Q: The surface this nanobody covers is a patch of strands and neighbouring loops on an ArsR family transcriptional regulator from Bacillota.

The target sequence is: MWRNIGGVSVKKTLAITKALADENRLRIIMMVKDREACVCQIVEVIGNAPSTVSKHLSILKAAGLLDSYKQGRWIYYHRPARPSTAVEMALNFVFDSLKDSEVIAQDRLVGKVVCEQDPEELTKWQRER

The starting nanobody is: QVQLVESGGGLVQPGRSLRLSCAASGYTVSDSSMAWYRQAPGKQRELVASIFITGVTDYADSVKGRFTISRDNGKNTVYLQMNSLKPEDTAVYYCNVFFNDYWGQGTQVTVSS

Computed backbone of the complex, before any changes:
């Protein structure tokens, strides 16, 4: 039976739209548009608690809007390498809609500095504050 | 601005090897994830191999075990070593920053007996 394999369904589409319905998840999508980031880097830019950021990442990954890999003990998140057609269309909508957003521009400036830092040192600093 | 120039393509027999090079200018190849894409006639461009900032690599299933992506930061160059080439590997190959919308002319690889 070849139905539902690789096809678009109402449930899959709903998961995508629900995942996009959050300001911070949209910011995370834009943050990883051009480069990978680990949780501590995303926390530093977004300003949410680490557990909240981890929940956002889980929701985005479950909808296919992000992927991840491990390097050592760190998990790095990035845009999906081989998105479904529905995910690709959704990501392009977000990228195009937010390309001139001042919030995204601010996030990019902070992100340039944050992504140059050692994740180990950044995590220590975050724990102290 | 940023230029990425692919080279090393050619006509080869099945089973042979080629190494593609992607020389970057106006951009440092270690600053982002880099990738090789290919496009066969009448088909969509597909991601073949990627190398993340950390050095972690990923490959399409059709090339896994045969192709190796690598990066030489001193030469500001990304490579694709293609072994055990098959006629199905015939395509124009492009190097790019991961998911960038700007594309060069690429380099043609033709695998034919």
């Amino acid at each position: 039976m070849w139905r539902n394999i690789g096809g678009v369904s109402v449930k899959k589409t709903l998961a995508i739209t629900k995942a996009l319905a959050d300001e911070n998840r949209l910011r995370i999508i834009m943050m990883v548009k051009d480069r990978e980031a680990c949780v501590c880097q995303i926390v530093e830019v977004i300003g949410n608690a680490p557990s909240t950021v981890s929940k956002h990442l889980s929701i985005l990954k479950a909808a296919g809007l992000l992927d991840s890999y491990k390097q050592g003990r760190w998990i790095y998140y990035h845009r999906p390498a081989r998105p479904s057609t529905a995910v690709e269309m959704a990501l392009n909508f977000v990228f195009d809609s937010l390309k001139d957003s001042e919030v995204i521009a601010q996030d990019r400036l902070v992100g340039k500095v944050v992504c140059e830092q050692d994740p180990e040192e950044l995590t220590k600093w975050q724990r102290e504050r | 601005q940023v230029q990425l120039v692919e080279s090393g393509g050619g006509l080869v027999q099945p089973g042979r090897s080629l190494r593609l090079s992607c020389a970057a200018s106006g951009y440092t190849v270690s600053d982002s994830s880099m990738a090789w894409y290919r496009q066969a006639p009448g088909k969509q461009r597909e991601l073949v191999a990627s190398i993340f900032i950390t050095g972690v690599t990923d490959y399409a299933d059709s090339v896994k075990g045969r192709f190796t992506i690598s990066r030489d930061n001193g030469k500001n160059t990304v490579y694709l070593q293609m072994n055990s080439l098959k006629p199905e590997d015939t395509a124009v190959y492009y190097c790019n920053v991961f998911f960038n919308d700007y594309w060069g002319q690429g380099t043609q690889v033709t695998v034919s007996s």

How is each mutant judged?

A: Every structure and binding outcome here is a computed prediction, and none comes from an assay. Each mutant is made from the best design so far, the baseline, and compared with it. Numbering runs sequentially along each chain and follows no antibody scheme.

Q: In the binder's CDR2, F52 rests against target E36, Y69 and H78, while T54 hydrogen-bonds to target Y69 and contacts Q71 and Y76. Is predicted binding worse or better with F52L+T54I?

A: Worse. The mutant cannot be placed reliably on the target. Losing the aromatic ring or crowding position 54 could be responsible, but the two are not separated.

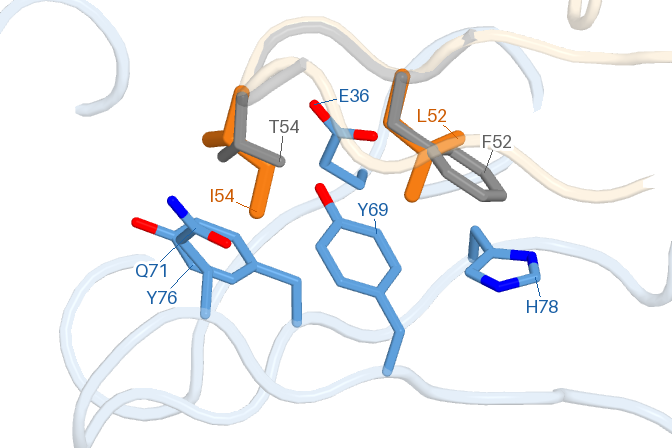
F52L+T54I is overlaid on the earlier pose near target E36, Y69 and H78, with old side chains gray, new ones orange and target residues blue. In every panel, a dashed line is a polar contact in that particular model; a bond that most other predictions lack is treated as absent in the text.

Q: The binder's F99, in CDR3, lies against target R79 and A81. After F99L, does predicted binding go down?

A: Yes, it goes down, and the binding position becomes uncertain. Leucine probably offers this loop too little flat surface.

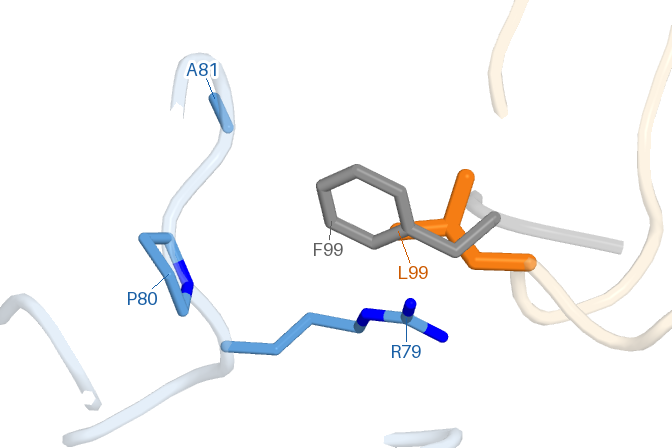
F99L is shown beside target R79, P80 and A81.

Q: S33, in CDR1, hydrogen-bonds to target E36. Would S33D be a gain or a loss for predicted binding?

A: A loss. No dependable arrangement emerges, though repulsion between the aspartate and target E36 is a plausible cause.

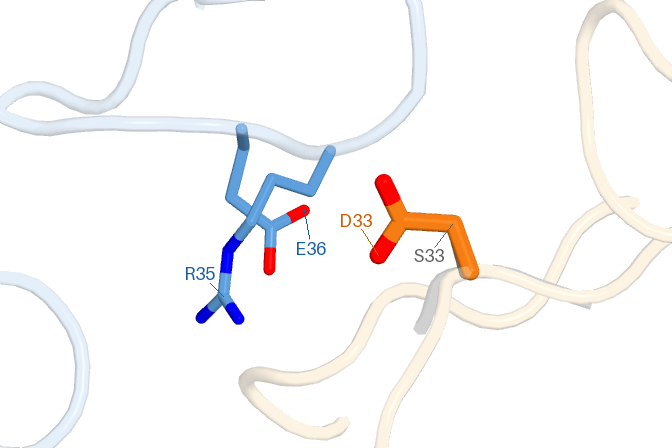
S33D is overlaid on the earlier pose beside target R35 and E36.

Q: V56, in CDR2, contacts target Y69 and Q71. Is modelled binding worse or better with V56R?

A: Worse. The new contacts are uncertain, but a long, charged side chain may fit this strand surface less well than a compact nonpolar one.

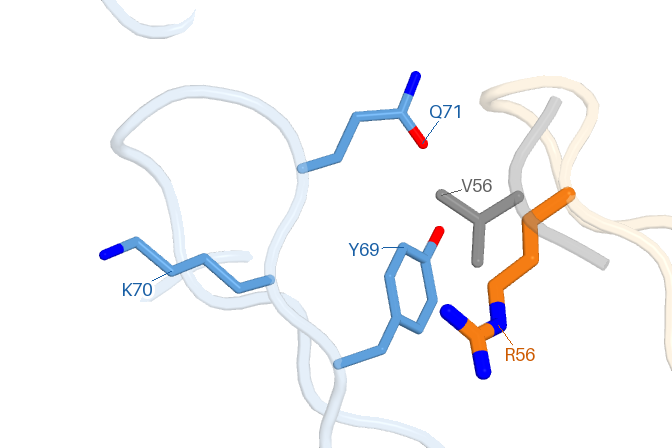
V56R is shown with target Y69, K70 and Q71.

Q: I53, in CDR2, leans on target R35 and E36, with a backbone hydrogen bond to E36. Does I53T lower predicted binding?

A: No, it stays about level, so the baseline keeps isoleucine. Threonine retains those contacts and adds hydrogen bonds to both residues, while binder T54 loses its packing against target Y69. The gains and losses may cancel.

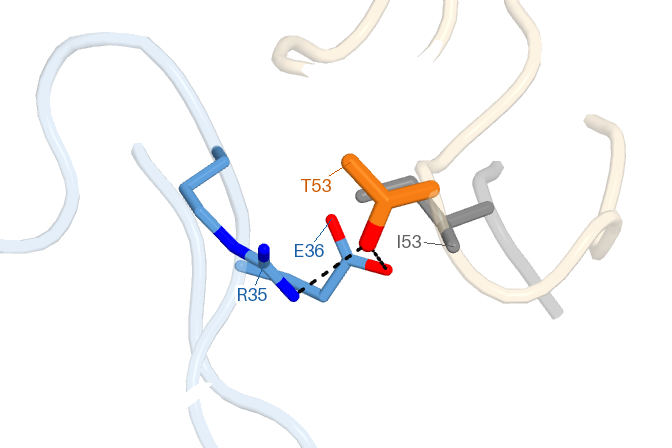
I53T is shown beside target R35 and E36.

Q: With binder I53 still on target R35 and E36, and binder T54 on target Y69, Q71 and Y76, would I53Y+T54S be a computed gain or loss?

A: A loss. Tyrosine may be too bulky at 53, but there is no trustworthy placement, and neither substitution can be singled out.

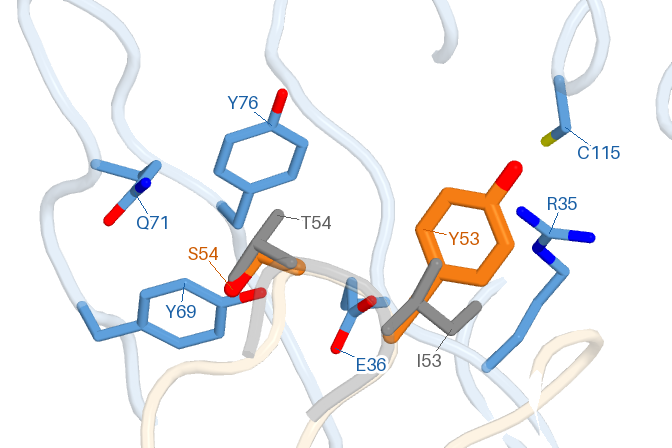
I53Y+T54S is overlaid on the earlier pose near target R35, E36, Y69, Q71 and Y76.

Q: D31, in CDR1, only grazes target R35, and binder T54 has its hydrogen bond to target Y69. Is predicted binding worse or better with D31G+T54V?

A: Worse. Valine replaces a hydroxyl with a methyl, and glycine may loosen CDR1, but no reliable contacts show which matters.

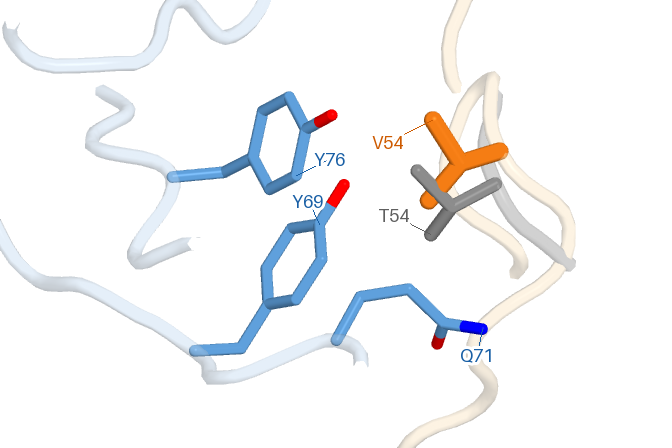
T54V is shown with target Y69, Q71 and Y76.

Q: S32, in CDR1, brushes target D34, and binder F52 sits against target E36, Y69 and H78. After S32G+F52Y, does predicted binding go down?

A: No, it goes up instead, and this mutant becomes the baseline. Y52 keeps the same partners, while G32 makes no lasting contact. The tyrosine hydroxyl may suit these polar surroundings, or glycine may help CDR1 settle; the contacts do not explain the gain.

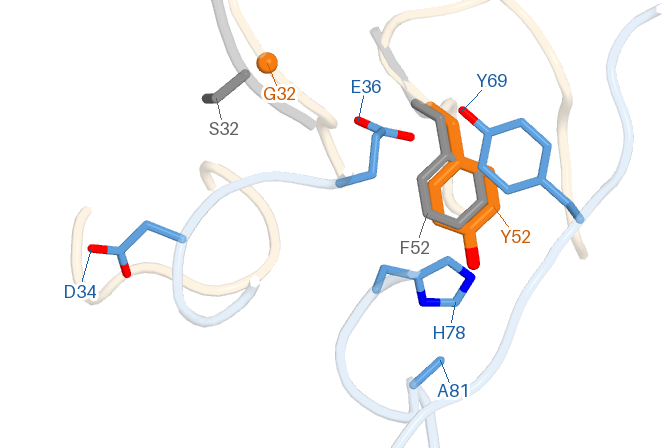
S32G+F52Y is shown near target D34, E36, Y69 and H78.

Q: Binder T54 and V56 both touch target Y69 and Q71, with T54 also reaching Y76 and hydrogen-bonding to Y69. Would T54A+V56P be a gain or a loss for modelled binding?

A: A gain, and both substitutions join the baseline. Each position keeps its packing partners, and A54 hydrogen-bonds to target Y69 through the backbone. Binder N100 also gains a hydrogen bond to the backbone of target D34. Alanine may fit more closely and proline may stiffen CDR2, though neither can take sole credit.

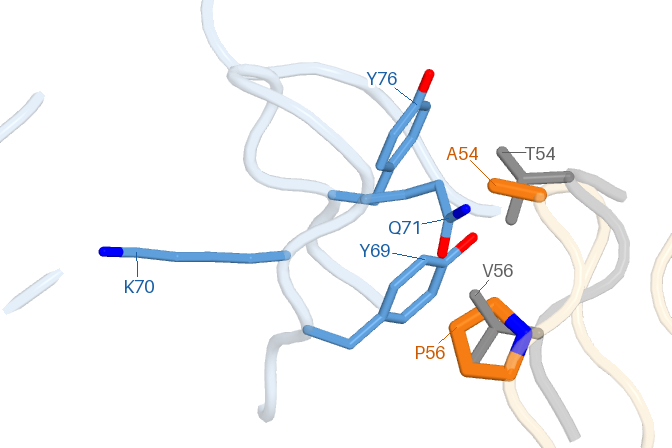
T54A+V56P is shown against target Y69, Q71 and Y76.

Q: D58, in CDR2, forms a salt bridge with target R82. Is predicted binding worse or better with D58N?

A: Far worse. N58 still hydrogen-bonds to R82, but the salt bridge is gone. Since the two side chains are nearly the same shape, the negative charge is probably what counts.

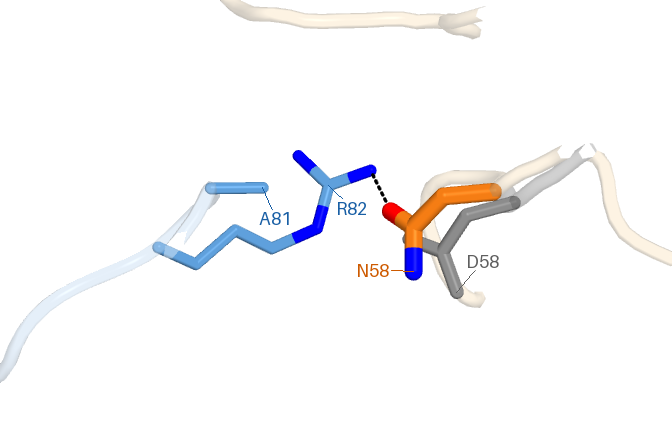
D58N is shown beside target A81 and R82.

Q: N100, in CDR3, has that hydrogen bond to the backbone of target D34. After N100K, does computed binding fall?

A: Yes, it falls steeply. Lysine lies against D34 without the hydrogen bond. A short, well-placed amide apparently serves better than a positive charge, even beside an acidic residue.

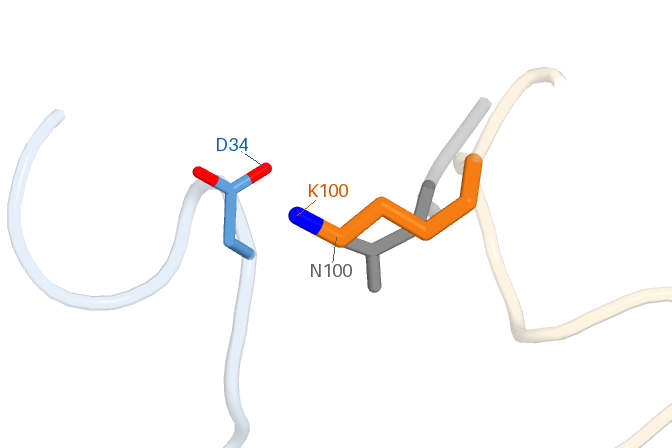
N100K is shown next to target D34.

Q: Would N100G, which removes that same hydrogen-bonding side chain, be a predicted gain or loss?

A: A loss, so asparagine stays. Glycine has no consistent contact with the target, which again suggests that the bond to D34 is useful.

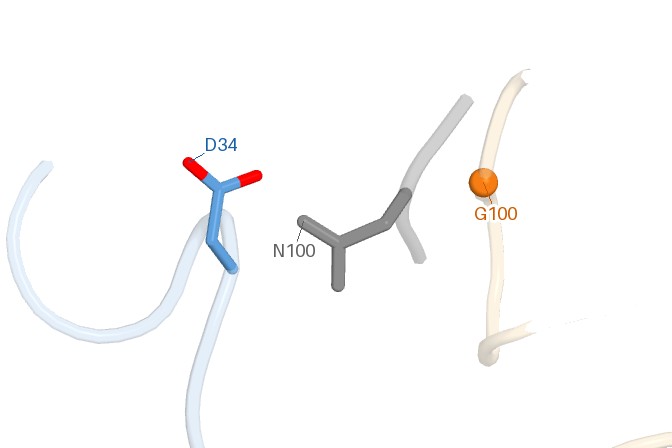
N100G is shown next to target D34.

Q: Binder Y52 contacts target E36, Y69 and H78, and binder A54 nestles against target Y69, Q71 and Y76. Is modelled binding worse or better with Y52S+A54V?

A: Far worse, with no dependable placement. Serine removes the ring and valine may crowd the strands; either or both could do the damage.

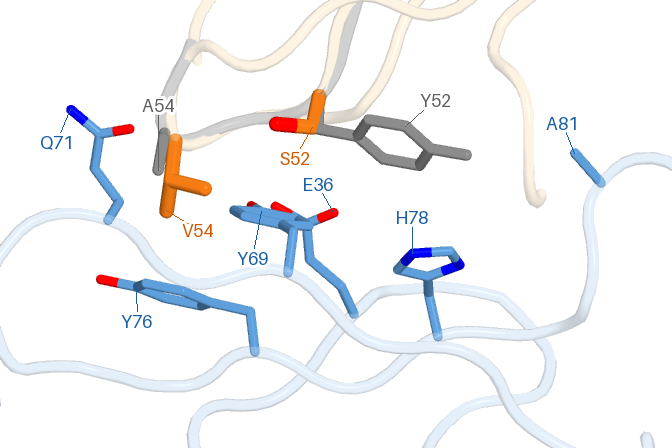
Y52S+A54V is overlaid on the earlier pose near target E36, Y69, Q71, Y76 and H78.

Q: Y59, in CDR2, just skims target R82, and binder F99 now touches target D34, R79 and A81. After Y59F+F99L, does predicted binding go down?

A: Yes, a long way, and the binder's position is uncertain. F99L is unfavorable alone, making it the likelier cause, though Y59F may contribute.

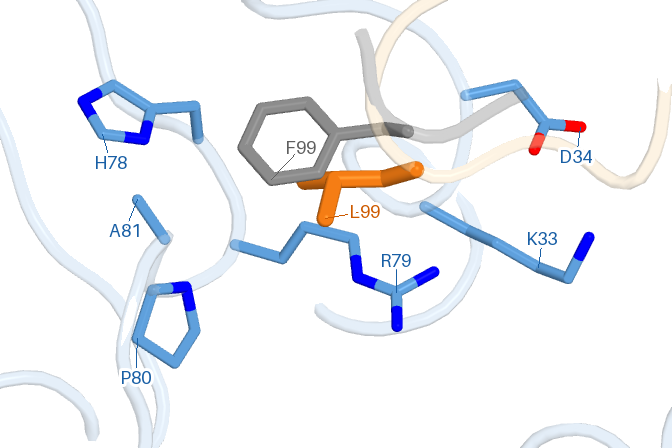
F99L is shown with target D34, H78, R79 and A81.

Q: Starting again from binder F99 on target D34, R79 and A81, would F99W be a gain or a loss for predicted binding?

A: A gain, and W99 enters the baseline. Its contacts shift to target H78 and R79. The broader ring probably covers them well, consistent with the smaller leucine faring poorly.

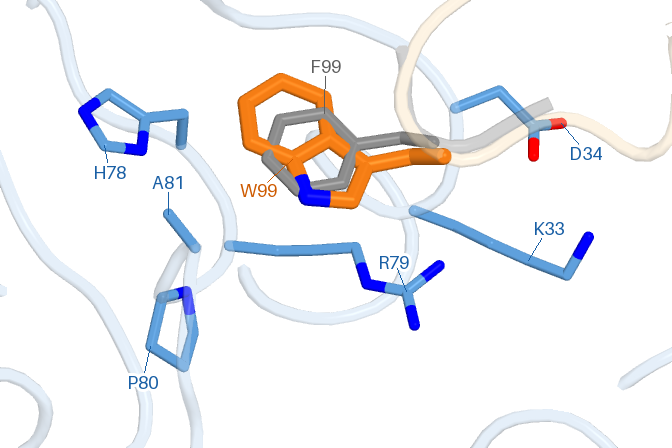
F99W is shown with target D34, H78, R79 and A81.

Q: Binder Y52 lies on target E36, Y69 and H78, and binder P56 on target Y69 and Q71. Is computed binding worse or better with Y52S+P56K?

A: Far worse. The nanobody sits differently, with S52 making no stable contact and K56 only grazing target D118. This suggests that CDR2 packing on the strands helps hold the binder in place, though each substitution's share is unknown.

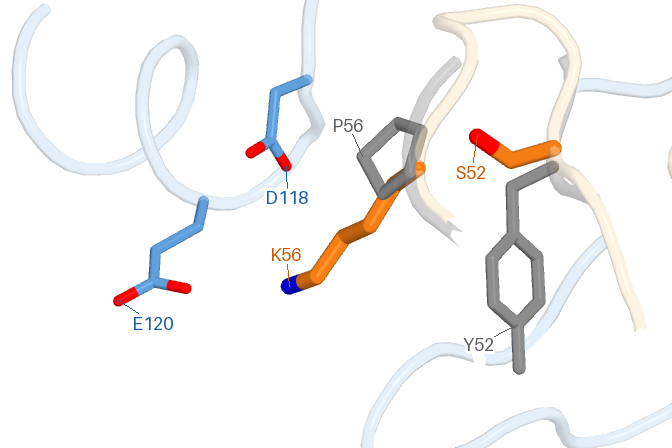
Y52S+P56K is shown near target D118 and E120, with the old binder overlaid on the new pose.

Q: Binder S33 still hydrogen-bonds to target E36. After S33A, does predicted binding go down?

A: No, it goes up instead, and A33 is kept. It hardly reaches E36, but binder I53 gains contact with target Y76, and binder W99 with target E36. A small nonpolar residue may let the neighbouring loops settle, outweighing the lost hydrogen bond.

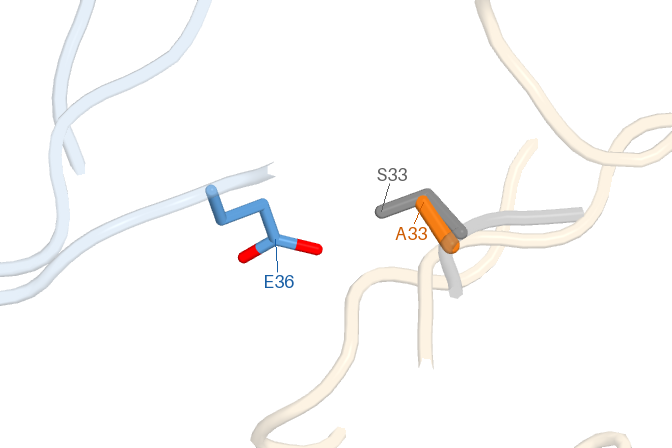
S33A is shown beside target E36.

Q: Which design is best overall?

A: The one carrying S32G+S33A+F52Y+T54A+V56P+F99W. It is predicted to bind far better than the start, and its interface is modelled with confidence.

Its sequence is: QVQLVESGGGLVQPGRSLRLSCAASGYTVSDGAMAWYRQAPGKQRELVASIYIAGPTDYADSVKGRFTISRDNGKNTVYLQMNSLKPEDTAVYYCNVFWNDYWGQGTQVTVSS

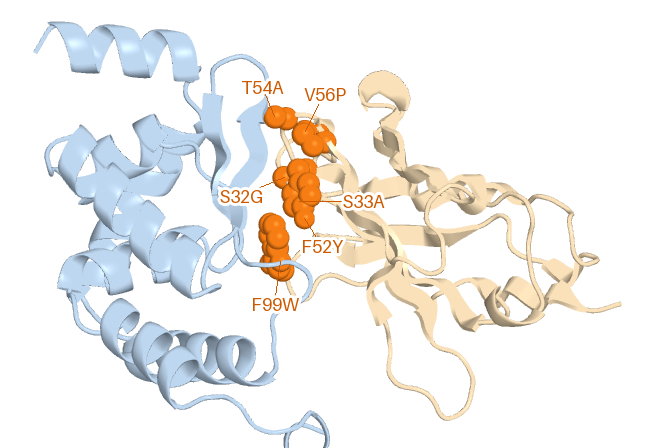
The whole final complex is shown with the target pale blue, the binder pale orange and side chains that differ from the start as orange spheres.

Q: What does this target want from a binder?

A: The predictions favor a CDR2 that fits closely over the target's strand residues Y69, Q71, Y76 and H78, with an aromatic ring at 52 and compact residues at 54 and 56. Y52, A54 and P56 all arrive in paired substitutions, so their individual worth is inferred. Position 53 makes a backbone hydrogen bond with target E36 and accepts isoleucine or threonine, while alanine is preferred at 33.

Toward the target's loops, they favor a negative charge at binder 58 for target R82, a broad aromatic at 99 against target E36, H78 and R79, and asparagine at 100 for the backbone of target D34. The binder's framework L47 contacts target A81 and R82, and its F98 contacts A81, but neither is varied.

They disfavor neutralizing 58, lysine or glycine at 100, leucine at 99, aspartate at 33 and long positive side chains at 56. Every pair that removes the ring at 52, or puts valine or isoleucine at 54, is also predicted to bind worse.